Side-chain edits in a minibinder against a DUF4406 domain-containing protein

Target sequence: MTDKPLLILIAGPYRSGAGGDPRAMAANLARLEAAAWPVFAAGHLPVIGEWVALPVLRSAGAGPTDPLADRVLYPTADRLLAHCDAVLRLPGDSAGADQDVATARRRGLPVYRDPAEIPRRTPQETA

Starting binder sequence: VSSFADRLAGESFDARAERTEKRYSDVVESFMKLGAPGFKEAFENLKRQARKILRRAEREAAR

A model of the two together, with the target as the first chain:
């Protein structure tokens, strides 16, 4: 299960609860990014949908509160999940993160709620 | 004396760095095949994030 590095989608609030406030969204993103280190330290690879979707959205001339944002953020997360081996669902209300969890469960992927639940990658006995 | 990261992961730091960058590149290539504008900027952002986490890993390994 953990003998190869997993690509783990970190899912949680970004726009949810921010009320359109850029500082609150940046704080949400920073919390997602803070979980990247525990995932990497466990021997796995983190990915965050906003790392991909926000540049795409910005290139279209739109911000995260634009009516078009759902049309970029949700499909981006879905496409990233096609490459992922698991989801780490951070606390907080988020329709996007709930959708990510639902997709992961339909595909039989593990869903972790805390970085401590992530199995440490076994050092290669092969090493 | 081996680094902390080497002892925990069972592989060299350079090998982890190379695999990290390759895996992220594979993800972006998959997105670029879809032809959407803006994925080039997304690719650069993923590369930037990979470099950040590798720099963090280097600091942790030095402790």
């Amino acid at each position: 299960m953990t003998d190869k590095p997993l690509l783990i989608l970190i899912a949680g609030p970004y726009r949810s609860g921010a009320g359109g406030d850029p500082r609150a969204m940046a704080a949400n993103l920073a919390r997602l990014e803070a979980a990247a280190w525990p995932v990497f330290a466990a021997g796995h690879l983190p990915v965050i949908g906003e790392w991909v979707a926000l540049p795409v959205l910005r290139s279209a001339g739109a911000g995260p509160t634009d009516p078009l944002a759902d049309r970029v953020l949700y499909p981006t997360a879905d496409r990233l999940l096609a490459h992922c081996d698991a989801v780490l669902r951070l606390p907080g209300d988020s329709a996007g993160a709930d959708q990510d969890v639902a997709t992961a469960r339909r595909r039989g992927l593990p869903v972790y709620r805390d970085p401590a639940e992530i199995p440490r990658r076994t050092p290669q006995e092969t090493a | 004396v081996s680094s902390f990261a080497d002892r925990l992961a069972g592989e060299s730091f350079d090998a982890r760095a190379e695999r990290t960058e390759k895996r992220y590149s594979d993800v972006v290539e998959s997105f670029m095949k879809l032809g959407a504008p803006g994925f080039k900027e997304a690719f650069e952002n993923l590369k930037r994030q990979a470099r950040k986490i590798l720099r963090r890993a280097e600091r942790e390994a030095a402790r």

The site on the target combined helical residues (including Trp37, Phe40, Trp51, Val52, Arg79, Leu80 and His83), strand residues (Leu6, Leu7 and Leu45 to Val47) and loops, among them the stretch from Arg120 to Glu125. The binder was a 63-residue chain with three helices, and its starting version could not be placed on the target with confidence. All structures and effects on binding described here were computed, and none was measured in a laboratory. Edited residues always belong to the binder.

(1) The first mutant had glycine in place of Ala9, in helix 1, and phenylalanine in place of Arg16, in helix 2. Predicted binding was essentially unchanged, and the starting design was kept. Neither sequence had a reliable pose, so there were no contacts by which to judge either edit.

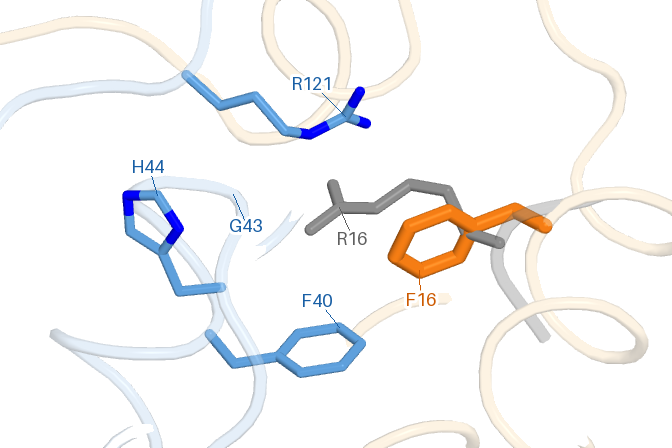
Phenylalanine in place of Arg16 near target Phe40, Gly43, His44 and Arg121, with the old side chain gray, the new one orange and target residues blue. The close-ups each come from a single predicted structure, whose polar contacts are dashed; only those that persist from model to model count as bonds in the text.

(2) With isoleucine in place of Asn45 and phenylalanine in place of Arg56, both in helix 3, the mutant scored below the starting design and was dropped. Its position on the target remained uncertain, leaving the decline unexplained. Simply adding hydrophobic side chains had not sufficed to settle the binder.

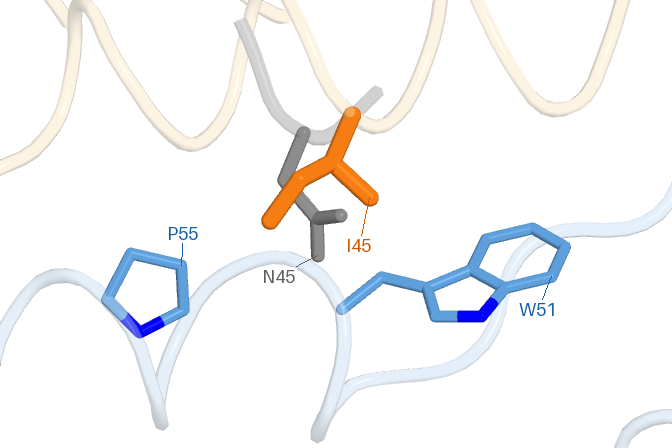
Isoleucine in place of Asn45, with target Trp51 and Pro55.

(3) Serine was put in place of both Arg23, in helix 2, and Glu41, in helix 3. Predicted affinity fell, and the starting design again stood. Two long, charged side chains had become short, neutral ones, but without a dependable pose the loss could not be traced to any contact.

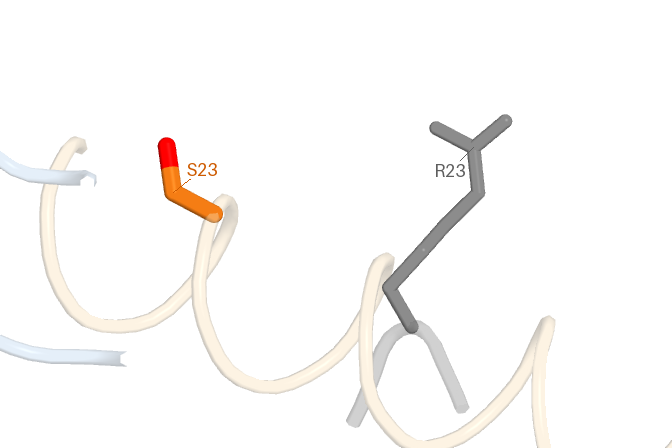
Serine in place of Arg23, with the old binder laid onto the new pose and no target residue near enough to draw.

(4) Helix 2 received tryptophan in place of Arg19 and isoleucine in place of Val27. Predicted binding improved, and this mutant became the best design so far. The binder now took up a defined position, with Trp19 against target Pro5 and Leu45, and Ile27 against target Leu7, Leu80 and His83. Two turns apart on one helix face, these side chains plausibly gave that largely nonpolar surface something to pack against. Their separate contributions could not be told apart.

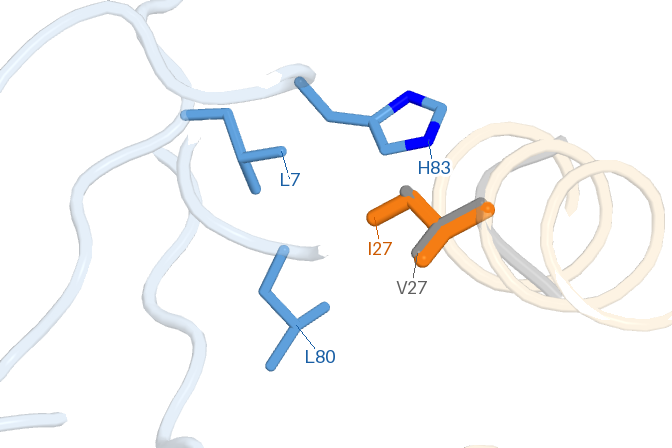
Isoleucine in place of Val27, with target Leu7, Leu80 and His83.

(5) Leucine was introduced in place of Ala36, in the loop before helix 3, and in place of Ile53, within that helix. The mutant was expected to be a stronger binder, and both edits were carried forward. Ala36 had made no lasting contact, whereas Leu36 reached target Val56. Leu53 lay against the same target residues as the isoleucine had: Ala36, Trp37, Phe40 and Pro46. Any benefit there may have come from shape, or from leucine's greater tendency to form a helix.

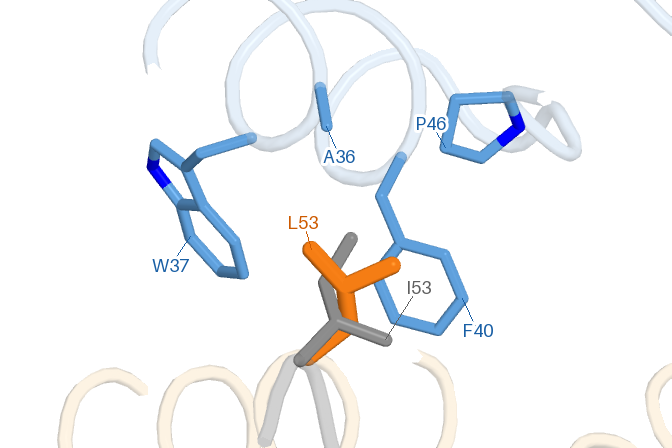
Leucine in place of Ile53, with target Ala36, Trp37, Phe40 and Pro46.

(6) This mutant carried isoleucine in place of Leu53 and glutamine in place of Arg56. Predicted binding was reduced relative to the best design so far, and neither edit was kept. Leu53 had occupied its hydrophobic patch and Arg56 had rested on target Trp37; after the edits, the binder could no longer be placed reliably. Isoleucine at 53 had been compatible with a pose in mutant 4, so the shorter side chain at 56 may have contributed.

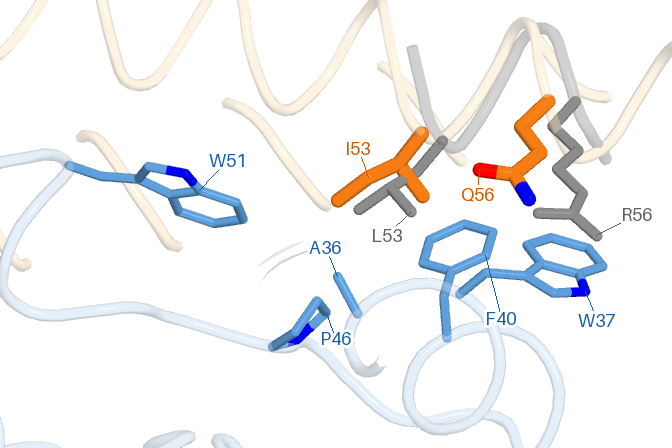
Isoleucine in place of Leu53 and glutamine in place of Arg56, with target Ala36, Trp37, Phe40, Pro46 and Trp51.

(7) Valine in place of Ile27 was combined with isoleucine in place of Leu53. The mutant scored below the best design so far and was set aside. Val27 still touched target His83 but no longer reached Leu7 or Leu80, while Ile53 kept all of the leucine's partners. Either the smaller side chain at 27 or a poorer fit at 53 could have been responsible, although mutants 5 to 7 were all consistent with a preference for leucine at 53.

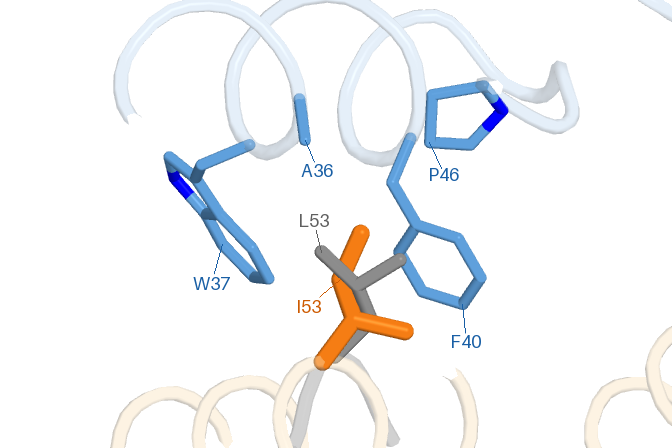
Isoleucine in place of Leu53, with target Ala36, Trp37, Phe40 and Pro46.

(8) Phenylalanine in place of Leu8, in helix 1, was paired with serine in place of Leu53. Predicted affinity fell sharply, and the edits were discarded. Leu8 had had no regular partner on the target, whereas Leu53 had covered Ala36, Trp37, Phe40 and Pro46. The mutant lacked a reliable pose, probably because a small, polar serine could not fill that patch, though the bulkier residue at 8 may also have disturbed the binder.

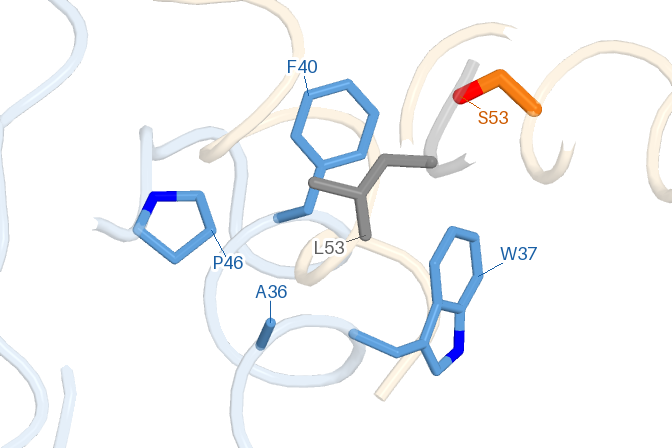
Serine in place of Leu53, with the mutant laid onto the earlier pose beside target Ala36, Trp37, Phe40 and Pro46.

(9) The next mutant had glutamate in place of Arg23 and aspartate in place of Pro37, in helix 3. It was expected to be a much weaker binder and was not retained. Arg23 had packed along target Leu7 and Leu45 and hydrogen-bonded to the backbone of His83, while Pro37 had only grazed Val56 and Ser59. With the edits, no pose could be trusted. Glutamate is shorter than arginine and cannot donate a hydrogen bond to a backbone carbonyl. That offered a likely explanation, in keeping with the decline when serine occupied this position, but neither edit at 23 was tested alone.

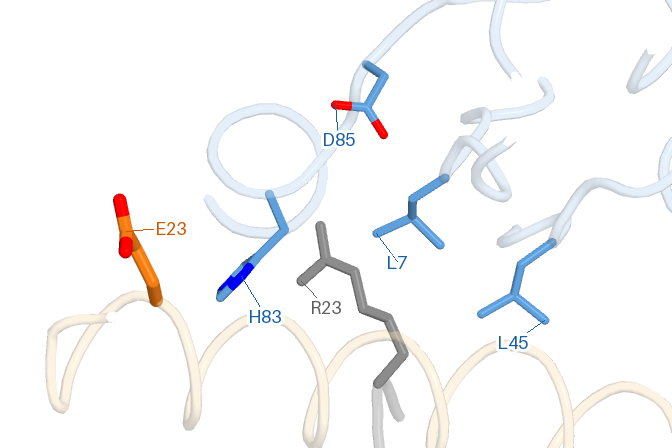
Glutamate in place of Arg23, with the mutant laid onto the earlier pose beside target Leu7, Leu45, His83 and Asp85.

(10) Phenylalanine in place of Arg16 was tried again, now with leucine in place of Ala50, in helix 3. Predicted affinity rose, giving a new best design so far. Arg16 had packed on target Phe40 and Gly43 and hydrogen-bonded to the backbone of Phe40 and His44, but it lay close to the like charge of Arg121. Phe16 gave up those bonds, removed the possible repulsion and lay against Pro5, Phe40, Gly43 and His44. Leu50 brushed Phe40 and Leu45, where alanine had made no steady contact. Elsewhere, binder Trp19 gained target Leu6 and Leu7, and the backbone of binder Ser30 bonded to Arg79. Binder Glu11 lost its salt bridge to Arg121, and Ile27 its contact with Leu7. The contrast with mutant 1 suggested that Phe16 might help only once the binder was seated, although the accompanying edits also differed.

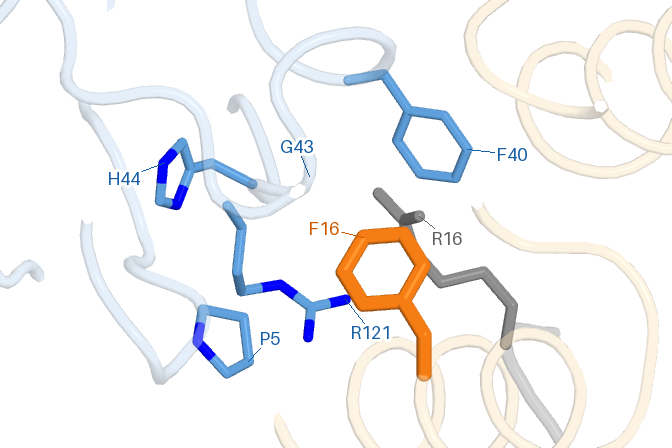
Phenylalanine in place of Arg16, with target Pro5, Phe40, Gly43, His44 and Arg121.

(11) With phenylalanine in place of Arg7, in helix 1, and valine in place of Glu60, in helix 3, the mutant scored above the best design so far and replaced it. Arg7 had touched target Thr122; Phe7 covered both Thr122 and Pro123, a proline ring being a good partner for an aromatic one. Binder Phe4 also came to lie on Thr122, Gln124 and Glu125. Val60 made only slight contact with target Trp37, on which Glu60 had packed, while binder Trp19 lost Leu7 and Ala57 lost Phe40. The gain therefore seemed more likely to stem from helix 1 settling against the target loop.

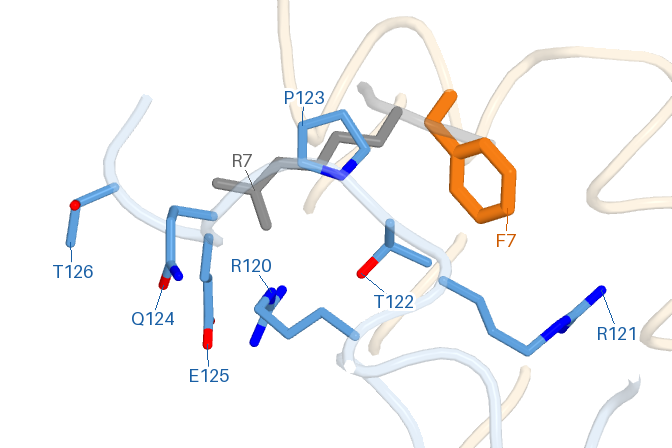
Phenylalanine in place of Arg7, with the target stretch from Arg120 to Thr126.

(12) Threonine was put in place of Ser3, near the amino terminus, and aspartate in place of Leu34, in helix 2. Predicted binding was greatly reduced, and the mutant was dropped. Leu34 had packed on target Arg79, which Asp34 scarcely reached despite its opposite charge. The long hydrocarbon portion of that arginine apparently suited a nonpolar neighbour. However, Thr3 also lost the serine's faint contact with Pro123, and binder Phe4 came away from Thr122, Gln124 and Glu125, so the cost may have been shared.

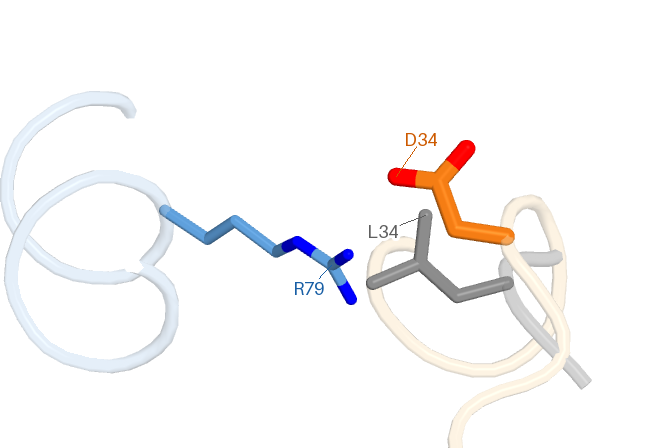
Aspartate in place of Leu34, with target Arg79.

(13) This mutant had isoleucine in place of Val1 and threonine in place of Phe16. It scored far below the best design so far, which was retained. Thr16 kept only target Pro5, losing Phe40, Gly43 and His44. Ile1 lacked the marginal contact of Val1 with Pro123, and binder Phe4 lost Trp37, Ala41 and Thr122. Both arginine and phenylalanine had been long enough to reach Phe40 and Gly43, so the small size of threonine was the likeliest cause.

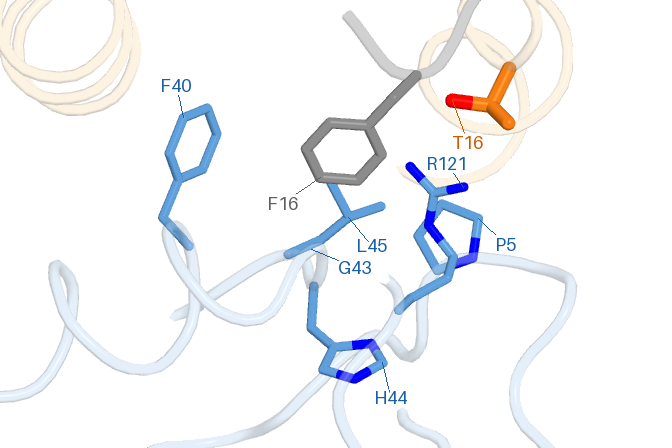
Threonine in place of Phe16, with target Pro5, Phe40, Gly43, His44, Leu45 and Arg121.

(14) Helix 3 was given valine in place of Ala42 and isoleucine in place of Arg56. Predicted affinity stayed about level, and the edits were not adopted. Val42 kept target Val52 but lost Pro55, and Ile56 rested on Trp37 as arginine had, suggesting that this contact did not need a charge. Binder Trp19 regained Leu7 and Leu50 packed on Phe40, while Phe4 lost Gln124, Phe7 lost Pro123 and Phe13 lost Phe40. These shifts may have cancelled out.

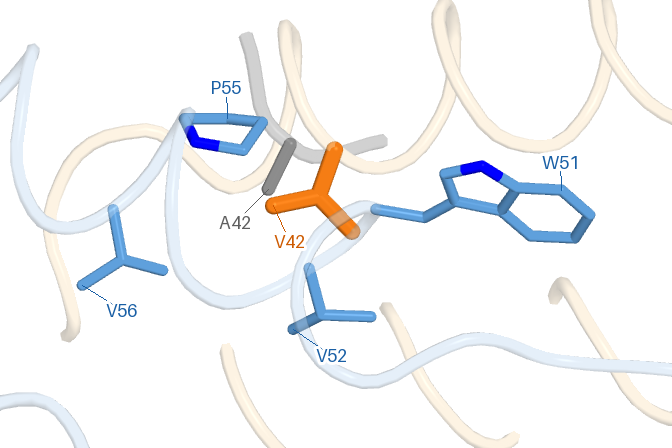
Valine in place of Ala42, with target Trp51, Val52, Pro55 and Val56.

(15) Leucine in place of Phe4 was accompanied by methionine in place of Ile27. Predicted binding was practically unchanged, so the best design so far stood. Of the target residues touched by Phe4 (Trp37, Ala41, Thr122, Gln124 and Glu125), Leu4 kept only Glu125. Met27 held Leu80 and His83 but not Leu7, which Ile27 had by then regained. Binder Ser30 also lost its hydrogen bonds to Arg79 and its packing on His83. The contacts did not explain why these losses cost so little.

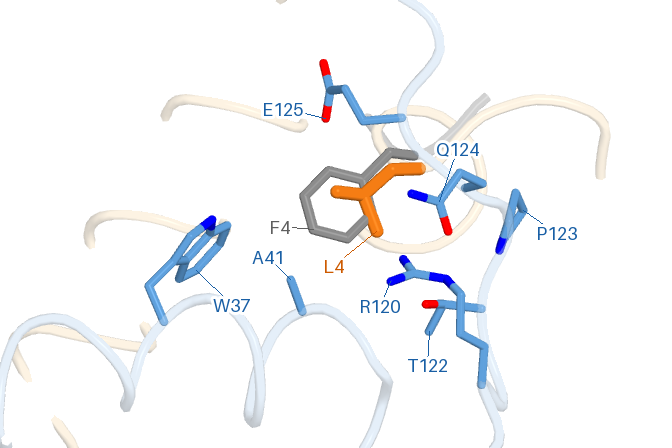
Leucine in place of Phe4, with target Trp37, Ala41, Arg120 and Thr122 to Glu125.

(16) Valine in place of Ile27 was combined with alanine in place of Phe43, in helix 3. Predicted binding improved, and both edits were kept. As in mutant 7, Val27 touched target His83 but not Leu7 or Leu80. Neither residue at 43 made steady contact with the target, so the interface gave no account of the gain; packing within the binder may have changed. The result did indicate that isoleucine at 27 was dispensable in this setting, and it lent indirect support to Ile53 as the liability in mutant 7.

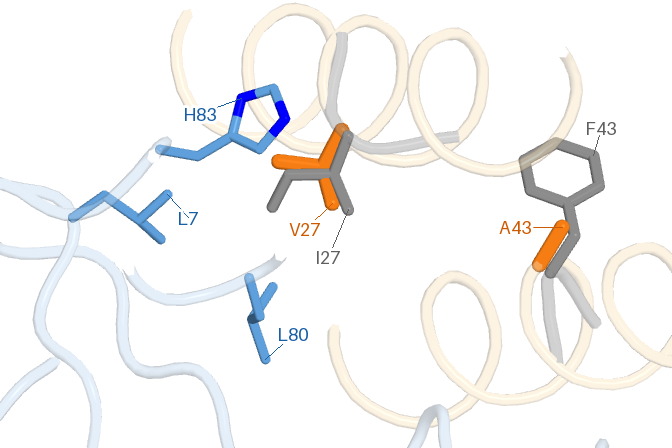
Valine in place of Ile27 and alanine in place of Phe43, with target Leu7, Leu80 and His83.

Mutant 16 was the best design overall, with a confidently modelled interface and predicted binding far above that of the start. It differed from the starting binder by Phe7, Phe16, Trp19, Leu36, Ala43, Leu50, Leu53 and Val60.

Final binder sequence: VSSFADFLAGESFDAFAEWTEKRYSDVVESFMKLGLPGFKEAAENLKRQLRKLLRRAERVAAR

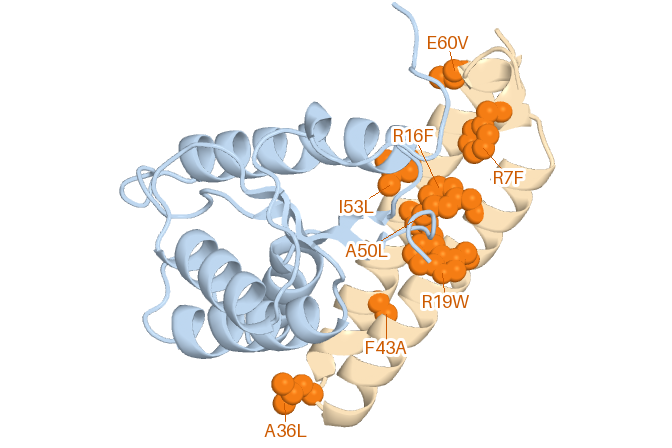
The final complex, with the target pale blue, the binder pale orange and side chains that differ from the start as orange spheres.

Taken together, the predictions favored broad hydrophobic coverage of this target with a few well-placed hydrogen bonds, although paired edits left every single-position preference an inference. On helix 2, they favored large aromatics at 16 and 19, over target Pro5, Phe40, Gly43 to Leu45 and Leu6; arginine at 23, bonded to the His83 backbone; and leucine at 34, against Arg79. On helix 3, they favored leucine at 53, in the patch formed by target Ala36, Trp37, Phe40 and Pro46. On helix 1, phenylalanine at 7 suited target Thr122 and Pro123.

Other parts of the final interface were never edited. Binder Tyr24 bonded to the backbone of target Pro46, Ser30 to Arg79 and His83, and the backbone of Gly38 to Ser59, while binder Phe31, Phe39 and Leu46 gathered around target Val52. Positions 4, 27, 42 and 56 appeared to tolerate alternative nonpolar side chains. The predictions argued most strongly against small polar residues at 16 and 53 and acidic residues at 23 and 34, even where a positive charge on the target lay nearby.